The binder covered a largely helical surface of a DUF2018 family protein from Campylobacterales, where acidic side chains lay beside exposed hydrophobic ones.

The target sequence was: MFDELFEGNPRDKAFEIIFGANPSVVNSELEMVFEQFCALKILASKAGISDESVAGLLHTAELDEAKNDFYIDLVSGILSKNE

The starting binder, a 125-residue nanobody, was: DVQLVESGGGLVQPGGSLRLSCAASGFTFGVPTMGWFRQAPGKEREFIGAIGGFRGYTWYADSEQGRFTISRDNSKNTLYLQMNSLRPEDTAVYYCAKLTITKKIRRGTDGVKYWGQGTLVTVSS

Here is the predicted structure of the unmutated complex.
Amino acid sequence: MFDELFEGNPRDKAFEIIFGANPSVVNSELEMVFEQFCALKILASKAGISDESVAGLLHTAELDEAKNDFYIDLVSGILSKNE
Amino acid sequence: DVQLVESGGGLVQPGGSLRLSCAASGFTFGVPTMGWFRQAPGKEREFIGAIGGFRGYTWYADSEQGRFTISRDNSKNTLYLQMNSLRPEDTAVYYCAKLTITKKIRRGTDGVKYWGQGTLVTVSS
Repeated sequence: MFDELFEGNPRDKAFEIIFGANPSVVNSELEMVFEQFCALKILASKAGISDESVAGLLHTAELDEAKNDFYIDLVSGILSKNE
Repeated sequence: DVQLVESGGGLVQPGGSLRLSCAASGFTFGVPTMGWFRQAPGKEREFIGAIGGFRGYTWYADSEQGRFTISRDNSKNTLYLQMNSLRPEDTAVYYCAKLTITKKIRRGTDGVKYWGQGTLVTVSS
């Protein structure tokens, strides 16, 4: 099963699965991502993390690597629940 | 500097259990995919399994038979491998690794960015 996740680049595979999987499962998984993002934004604001610090990570190799790890994690969640 | 330090190896009887640890430093541990590999004497390193950083989903080599469990504790920057029902064939040096998820992991060290030094597990009567 997970061998198919590595057949292409992680981004392209993730979007293929998002658009091809059961919409109810995809919606549920994306809602959890939205919740995590909002929670992290609240915590970052309370910790005094500036918008400039966040912007400094955009378009970096470190962020690109994190995105690839996230695409696989997201797809794994969708596939484990896609029925 | 990325450092990965395995521990918990040792001598264990067949049928026994062992938990390996991997202490990580030098990177944001909670983000990257982490994995376990092993290398038996005279053989190439082989993939055991991996765990994601964001939601902790795990996956294992197709040959894995459910005796091993990978977990992580992001608050302690530590990766774990729980090994149950150990057999003499499990004798190997066990390595943790920080993976780069860009290609199919088929064998050997494909997709590994950083390695630990390894910890020896010996399963013998």

Residues were numbered sequentially along each chain, not by an antibody scheme. Every structure and every change in binding came from computation, not measurement.

At the start, the binder's CDR1 met target Ala66 and Asp69, and its CDR2 gathered around target Asp73. In CDR3, Ile101 rested on target Phe6, Pro10 and Ile72, while Lys113 paired with target Glu65. Each mutant was made from, and compared with, the running best, initially this design.

## Mutant 1: F54K and R55Y

In CDR2, Phe54 had lain against target Asp69, Phe70 and Asp73, and Arg55 had formed a salt bridge with target Glu29. The F54K/R55Y variant was predicted to be a worse binder than the running best. It could not be placed reliably on the target, but a flexible lysine may have been a poor substitute for the ring's packing.

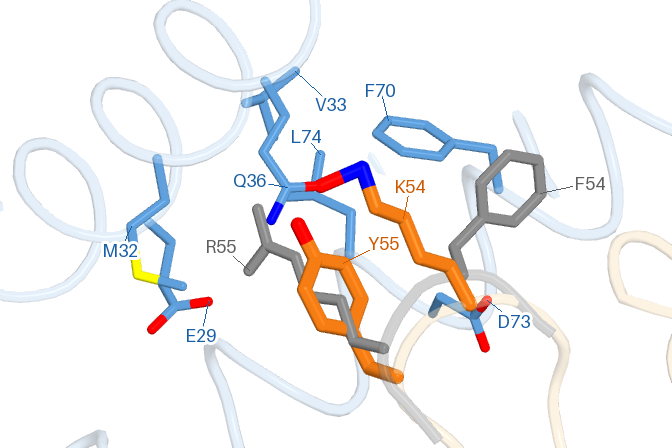
F54K and R55Y near target Glu29, Phe70 and Asp73, with old side chains gray, new ones orange and target residues blue. Dashes in these pictures mark polar contacts in a single prediction; the description keeps to bonds found in a majority of the models.

## Mutant 2: G52Y and W59M

Binder Gly52 had only grazed target Asp73, whereas Trp59 had covered target Phe2 and Ile72. The G52Y/W59M variant probably bound less strongly, according to the prediction. No dependable pose emerged; tyrosine may have needed more room than the glycine site offered.

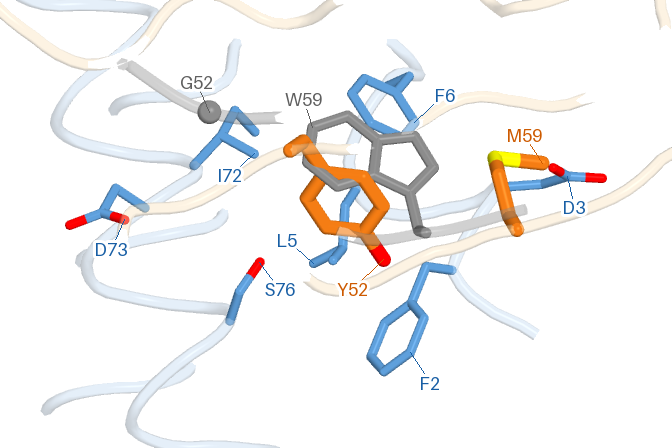
G52Y and W59M with target Phe2, Ile72 and Asp73.

## Mutant 3: G52Y and G53N

These edits replaced adjacent CDR2 glycines, both in faint contact with target Asp73. For this variant, predicted affinity fell relative to the running best. Its placement was uncertain. Glycine permits tight approaches and unusual backbone angles, so added side chains could have crowded or reshaped the loop.

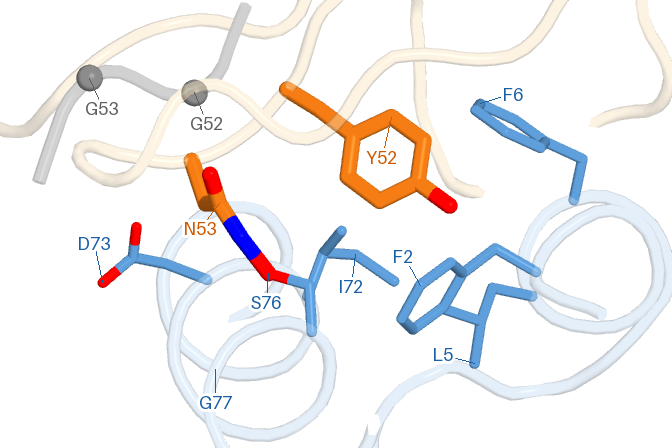
G52Y and G53N with target Ile72, Asp73 and Ser76.

## Mutant 4: G53A and F54S

Binder Gly53 had brushed target Asp73, and Phe54 had packed across target Asp69, Phe70 and Asp73. Together, G53A and F54S seemed to diminish computed affinity. The new contacts were unresolved, although serine was presumably too small to replace the ring.

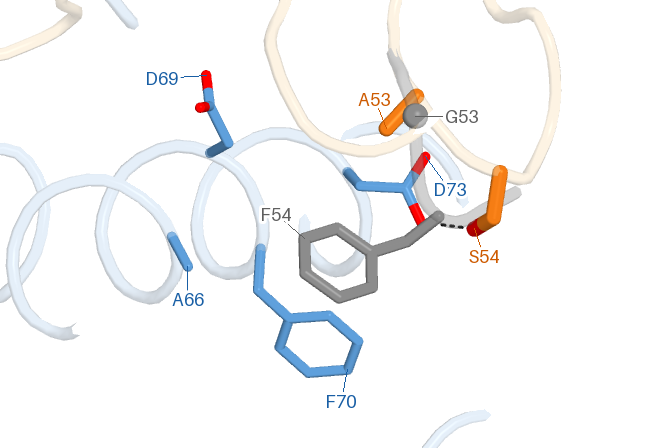
G53A and F54S beside target Asp69, Phe70 and Asp73.

## Mutant 5: T33R and W59F

Thr33 in CDR1 had hydrogen-bonded to target Asp69, and binder Trp59 had touched target Phe2 and Ile72. The T33R/W59F variant was predicted to be about as good a binder as the running best, which was retained. Arg33 gave up the hydrogen bonds and, along with binder Ile105, now packed against target Ile72; the smaller Phe59 kept only target Phe2. The new packing may have offset the losses.

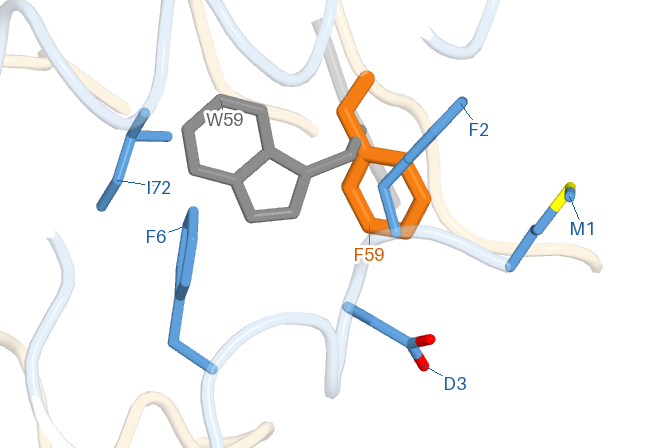
W59F with target Phe2, Phe6 and Ile72.

## Mutant 6: G53E and K104D

Binder Gly53 had scarcely reached target Asp73, and Lys104 in CDR3 had no consistent partner. The G53E/K104D variant was expected to bind less strongly. Its pose remained unsettled, but added negative charge was plausibly unwelcome on so acidic a surface.

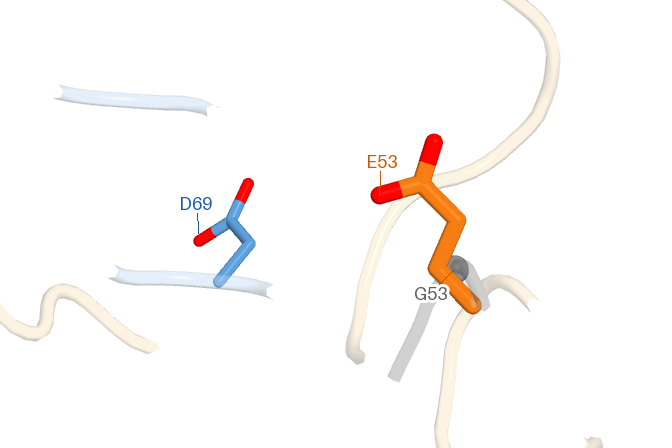
G53E near target Asp69.

## Mutant 7: F54H and R55I

Binder Phe54 and Arg55 had both held target Asp73 through backbone hydrogen bonds, their side chains reaching target Phe70 and Glu29, respectively. For the F54H/R55I variant, modelled affinity fell. No trustworthy complex was obtained. A smaller, more polar ring at 54 or the missing charge at 55 could have contributed.

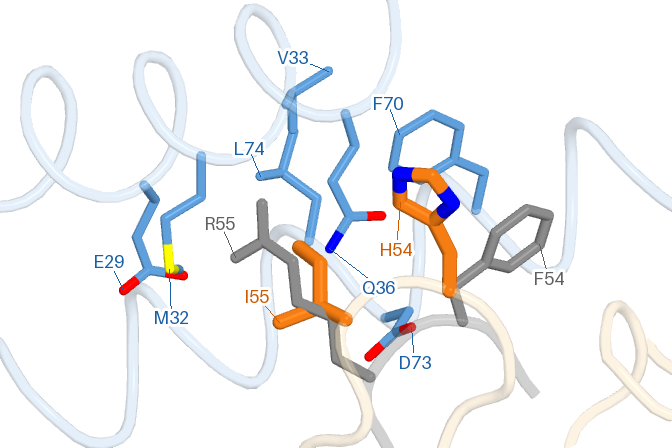
F54H and R55I with target Glu29, Phe70 and Asp73.

## Mutant 8: T33S and R55A

Binder Thr33 had bonded to target Asp69, and Arg55 to target Glu29 and Asp73. T33S with R55A appeared to diminish predicted affinity. The binding geometry was unclear, but alanine could neither keep the salt bridge nor offer much packing in exchange, a possible cause.

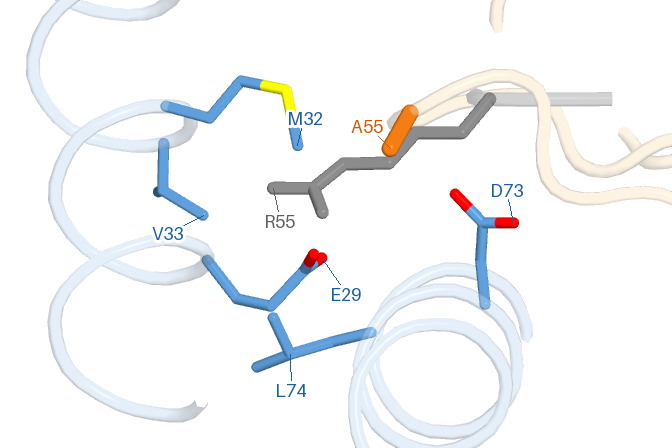
R55A with target Glu29, Met32 and Asp73.

## Mutant 9: P32D and G52R

Binder Pro32 and Gly52 had made marginal contact with target Asp69 and Asp73, respectively. The P32D/G52R variant was computed to be a worse binder than the running best, and it lacked a reliable pose. Arginine may have been too long despite its complementary charge, or the new aspartate may have been repelled by the acidic helix.

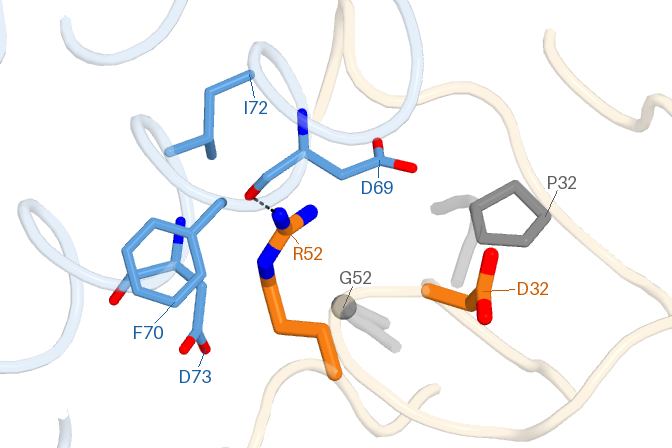
P32D and G52R near target Asp69, Ile72 and Asp73.

## Mutant 10: T28D and L99Q

Thr28 in CDR1 had skimmed target Glu62, as Leu99 in CDR3 had target Asp69. By prediction, the T28D/L99Q variant probably bound less strongly. No firm placement was found, and such faint original contacts did not explain the result, though repulsion from target Glu62 was conceivable.

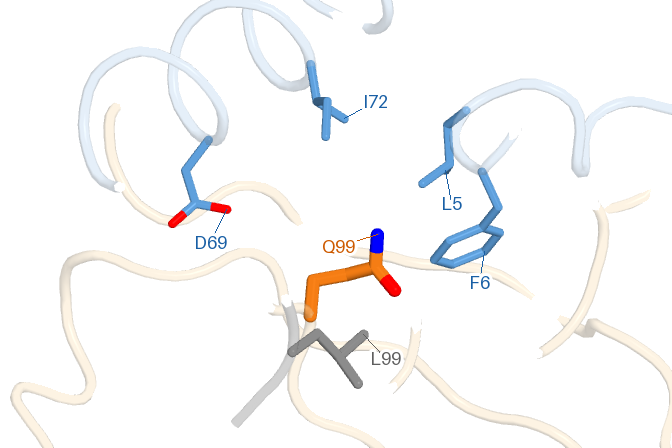
L99Q with target Phe6, Asp69 and Ile72.

## Mutant 11: R55W and T102S

Binder Arg55 had paired with target Glu29, while Thr102 had lightly touched target Pro10 and Asn68. For the R55W/T102S variant, predicted affinity stayed about level, and neither edit was kept. Trp55 spread over target Met32, Val33, Phe70 and Asp73, preserving the backbone hydrogen bond to the last. Ser102 remained peripheral, and binder Phe54 stopped packing against target Asp73. Hydrophobic contact apparently could stand in for the salt bridge.

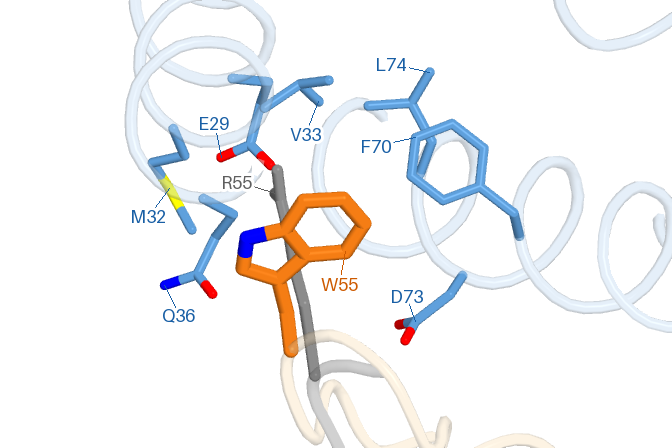
R55W with target Glu29, Met32, Val33 and Phe70.

## Mutant 12: V31T and G108W

Val31 in CDR1 had rested on target Ala66, and Gly108 in CDR3 had made no lasting contact. V31T with G108W seemed to enhance predicted affinity, and this mutant became the running best. Thr31 kept the alanine contact, Trp108 reached target Phe2 and Phe6, and binder Lys98 gained a salt bridge to target Glu65. Covering those phenylalanines with a large ring was a plausible benefit, although the edits were not tested separately.

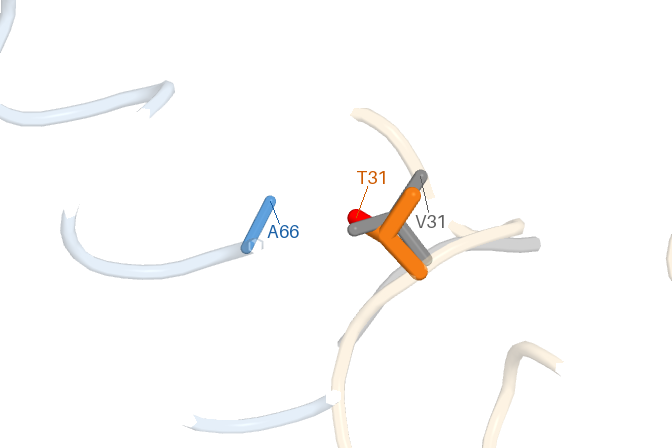
V31T beside target Ala66.

## Mutant 13: T33M and G52T

Binder Thr33 had hydrogen-bonded to target Asp69, while Gly52 had hardly engaged target Asp73. The T33M/G52T variant was predicted to be a better binder than the running best and took its place.

Met33 exchanged the hydrogen bonds for packing against target Ile72, and Thr52 both touched and hydrogen-bonded to target Asp73. That aspartate also gained a salt bridge from binder Arg55 and contact with binder Tyr57, but lost its bond to the backbone of binder Phe54. Arg55 no longer lay near the like-charged target Lys81, and binder Trp59 traded target Phe2 for Leu5. Threonine was perhaps compact enough to supply a hydroxyl without crowding, while methionine suited the hydrophobic isoleucine.

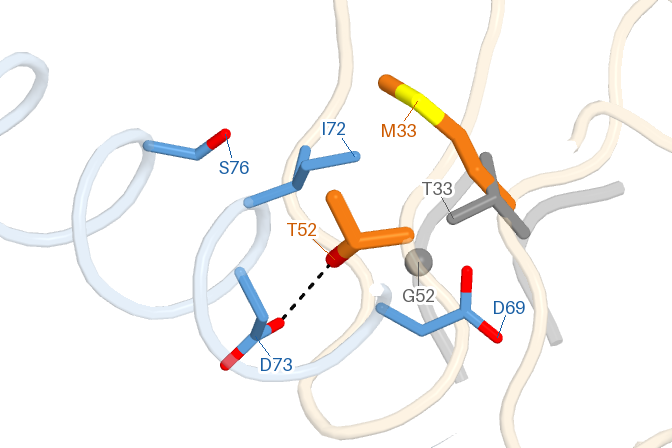
T33M and G52T with target Asp69, Ile72 and Asp73.

## Mutant 14: T52K and R55L

Binder Thr52 had hydrogen-bonded to target Asp73, and Arg55 had formed salt bridges with target Glu29 and Asp73. The T52K/R55L variant was expected to bind far less strongly. It could not be positioned with confidence. Replacing both polar partners of the aspartate likely mattered, with lysine perhaps too long to compensate.

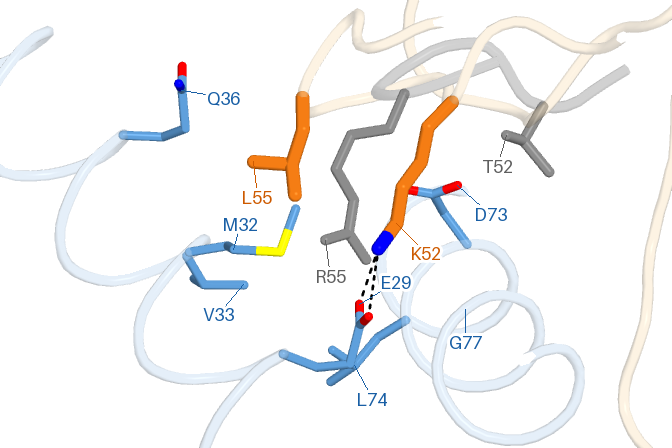
T52K and R55L with target Glu29, Gln36 and Asp73.

## Mutant 15: T52Q and F54W

Binder Thr52 had engaged target Asp73, and Phe54 had lain along target Ala66, Asp69, Phe70 and Asp73. For the T52Q/F54W variant, computed affinity fell sharply, and its contacts could not be assigned. Glutamine could still donate hydrogen bonds and tryptophan was still aromatic, so excess size was a reasonable suspect.

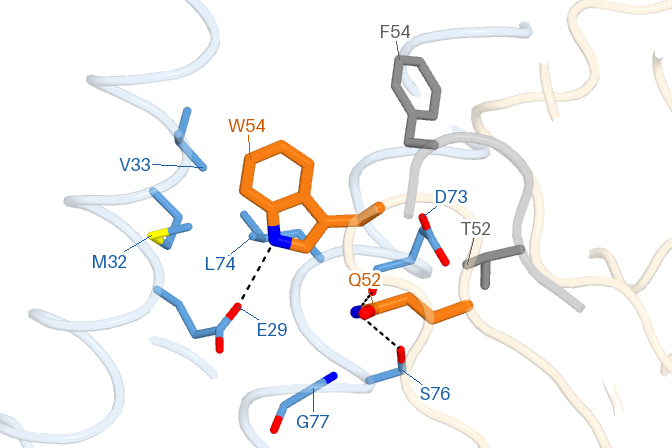
T52Q and F54W with target Met32, Asp73 and Ser76.

## Mutant 16: Y57H and K103D

Binder Tyr57 had covered target Asp73, Ser76 and Gly77, while Lys103 had brushed the target loop at Gly8, Asn9 and Pro10. Y57H with K103D seemed to diminish modelled affinity. His57 kept the same partners, Asp103 settled against target Gly8 and Asn9, and binder Ile101 gained contact with target Pro10. However, binder Lys104 lost target Glu7, and binder Ile105 lost its backbone-to-backbone hydrogen bond with target Phe6. This disturbance of CDR3 may have outweighed the added packing.

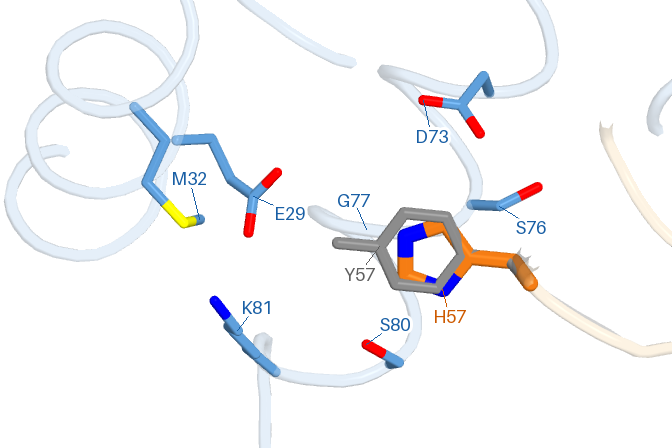
Y57H with target Asp73, Ser76 and Gly77.

## Mutant 17: R55H and K103G

Binder Arg55 had formed salt bridges with target Glu29 and Asp73, and Lys103 had only skirted the target loop. The R55H/K103G variant probably bound more strongly, by prediction, and both edits were kept. His55 packed against target Met32, Gln36 and Asp73 and hydrogen-bonded to the latter two, while binder Phe54 regained its backbone bond to target Asp73. Gly103 touched the target only lightly. A ring combining packing with hydrogen bonding may have repaid the lost salt bridges, though glycine could also have relaxed CDR3.

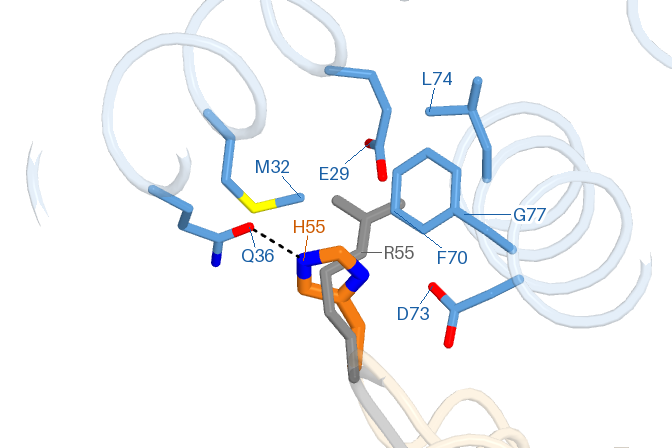
R55H with target Glu29, Met32, Gln36 and Asp73.

## The resulting design

Mutant 17 was the best overall, with far better predicted binding than the start. It carried V31T, T33M, G52T, R55H, K103G and G108W.

Its sequence was: DVQLVESGGGLVQPGGSLRLSCAASGFTFGTPMMGWFRQAPGKEREFIGAITGFHGYTWYADSEQGRFTISRDNSKNTLYLQMNSLRPEDTAVYYCAKLTITGKIRRWTDGVKYWGQGTLVTVSS

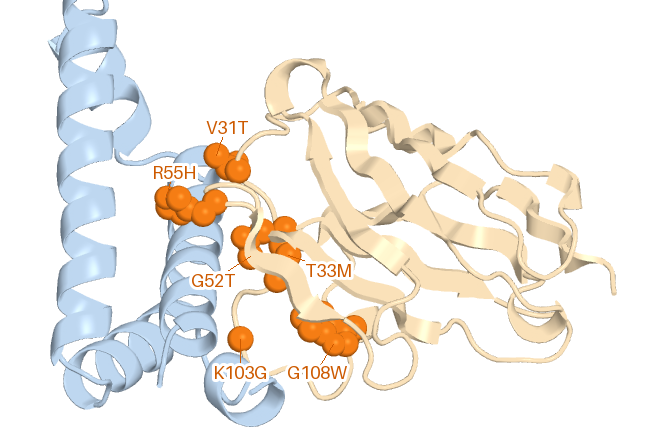
The whole final complex, with the target pale blue, the binder pale orange and side chains that differ from the start as orange spheres.

Because edits came in pairs, preferences at single positions remained inferences. The predictions favored a CDR2 fitted closely around target Asp73: a small hydrogen-bonding threonine at 52, glycine at 53 and phenylalanine at 54. Binder position 55 accommodated arginine or tryptophan, but the best design used histidine to combine packing with polar bonds. Binder Tyr57 extended the contact along the helix and hydrogen-bonded to target Glu29.

They also favored hydrophobic cover, with binder Met33 and Ile101 on target Ile72, and binder Trp59, Ile105 and Trp108 around target Phe6. Polar contacts completed the interface: binder Thr28 bonded to target Glu62, and binder Lys98 and Thr100 to target Glu65.

The predictions argued against long or bulky side chains at binder position 52, replacing Gly53 or Phe54, and leaving position 55 with only an aliphatic side chain. They also disfavored loosening the backbone bond between CDR3 and target Phe6, and every mutant that added an acidic residue was predicted to bind this acidic target less well.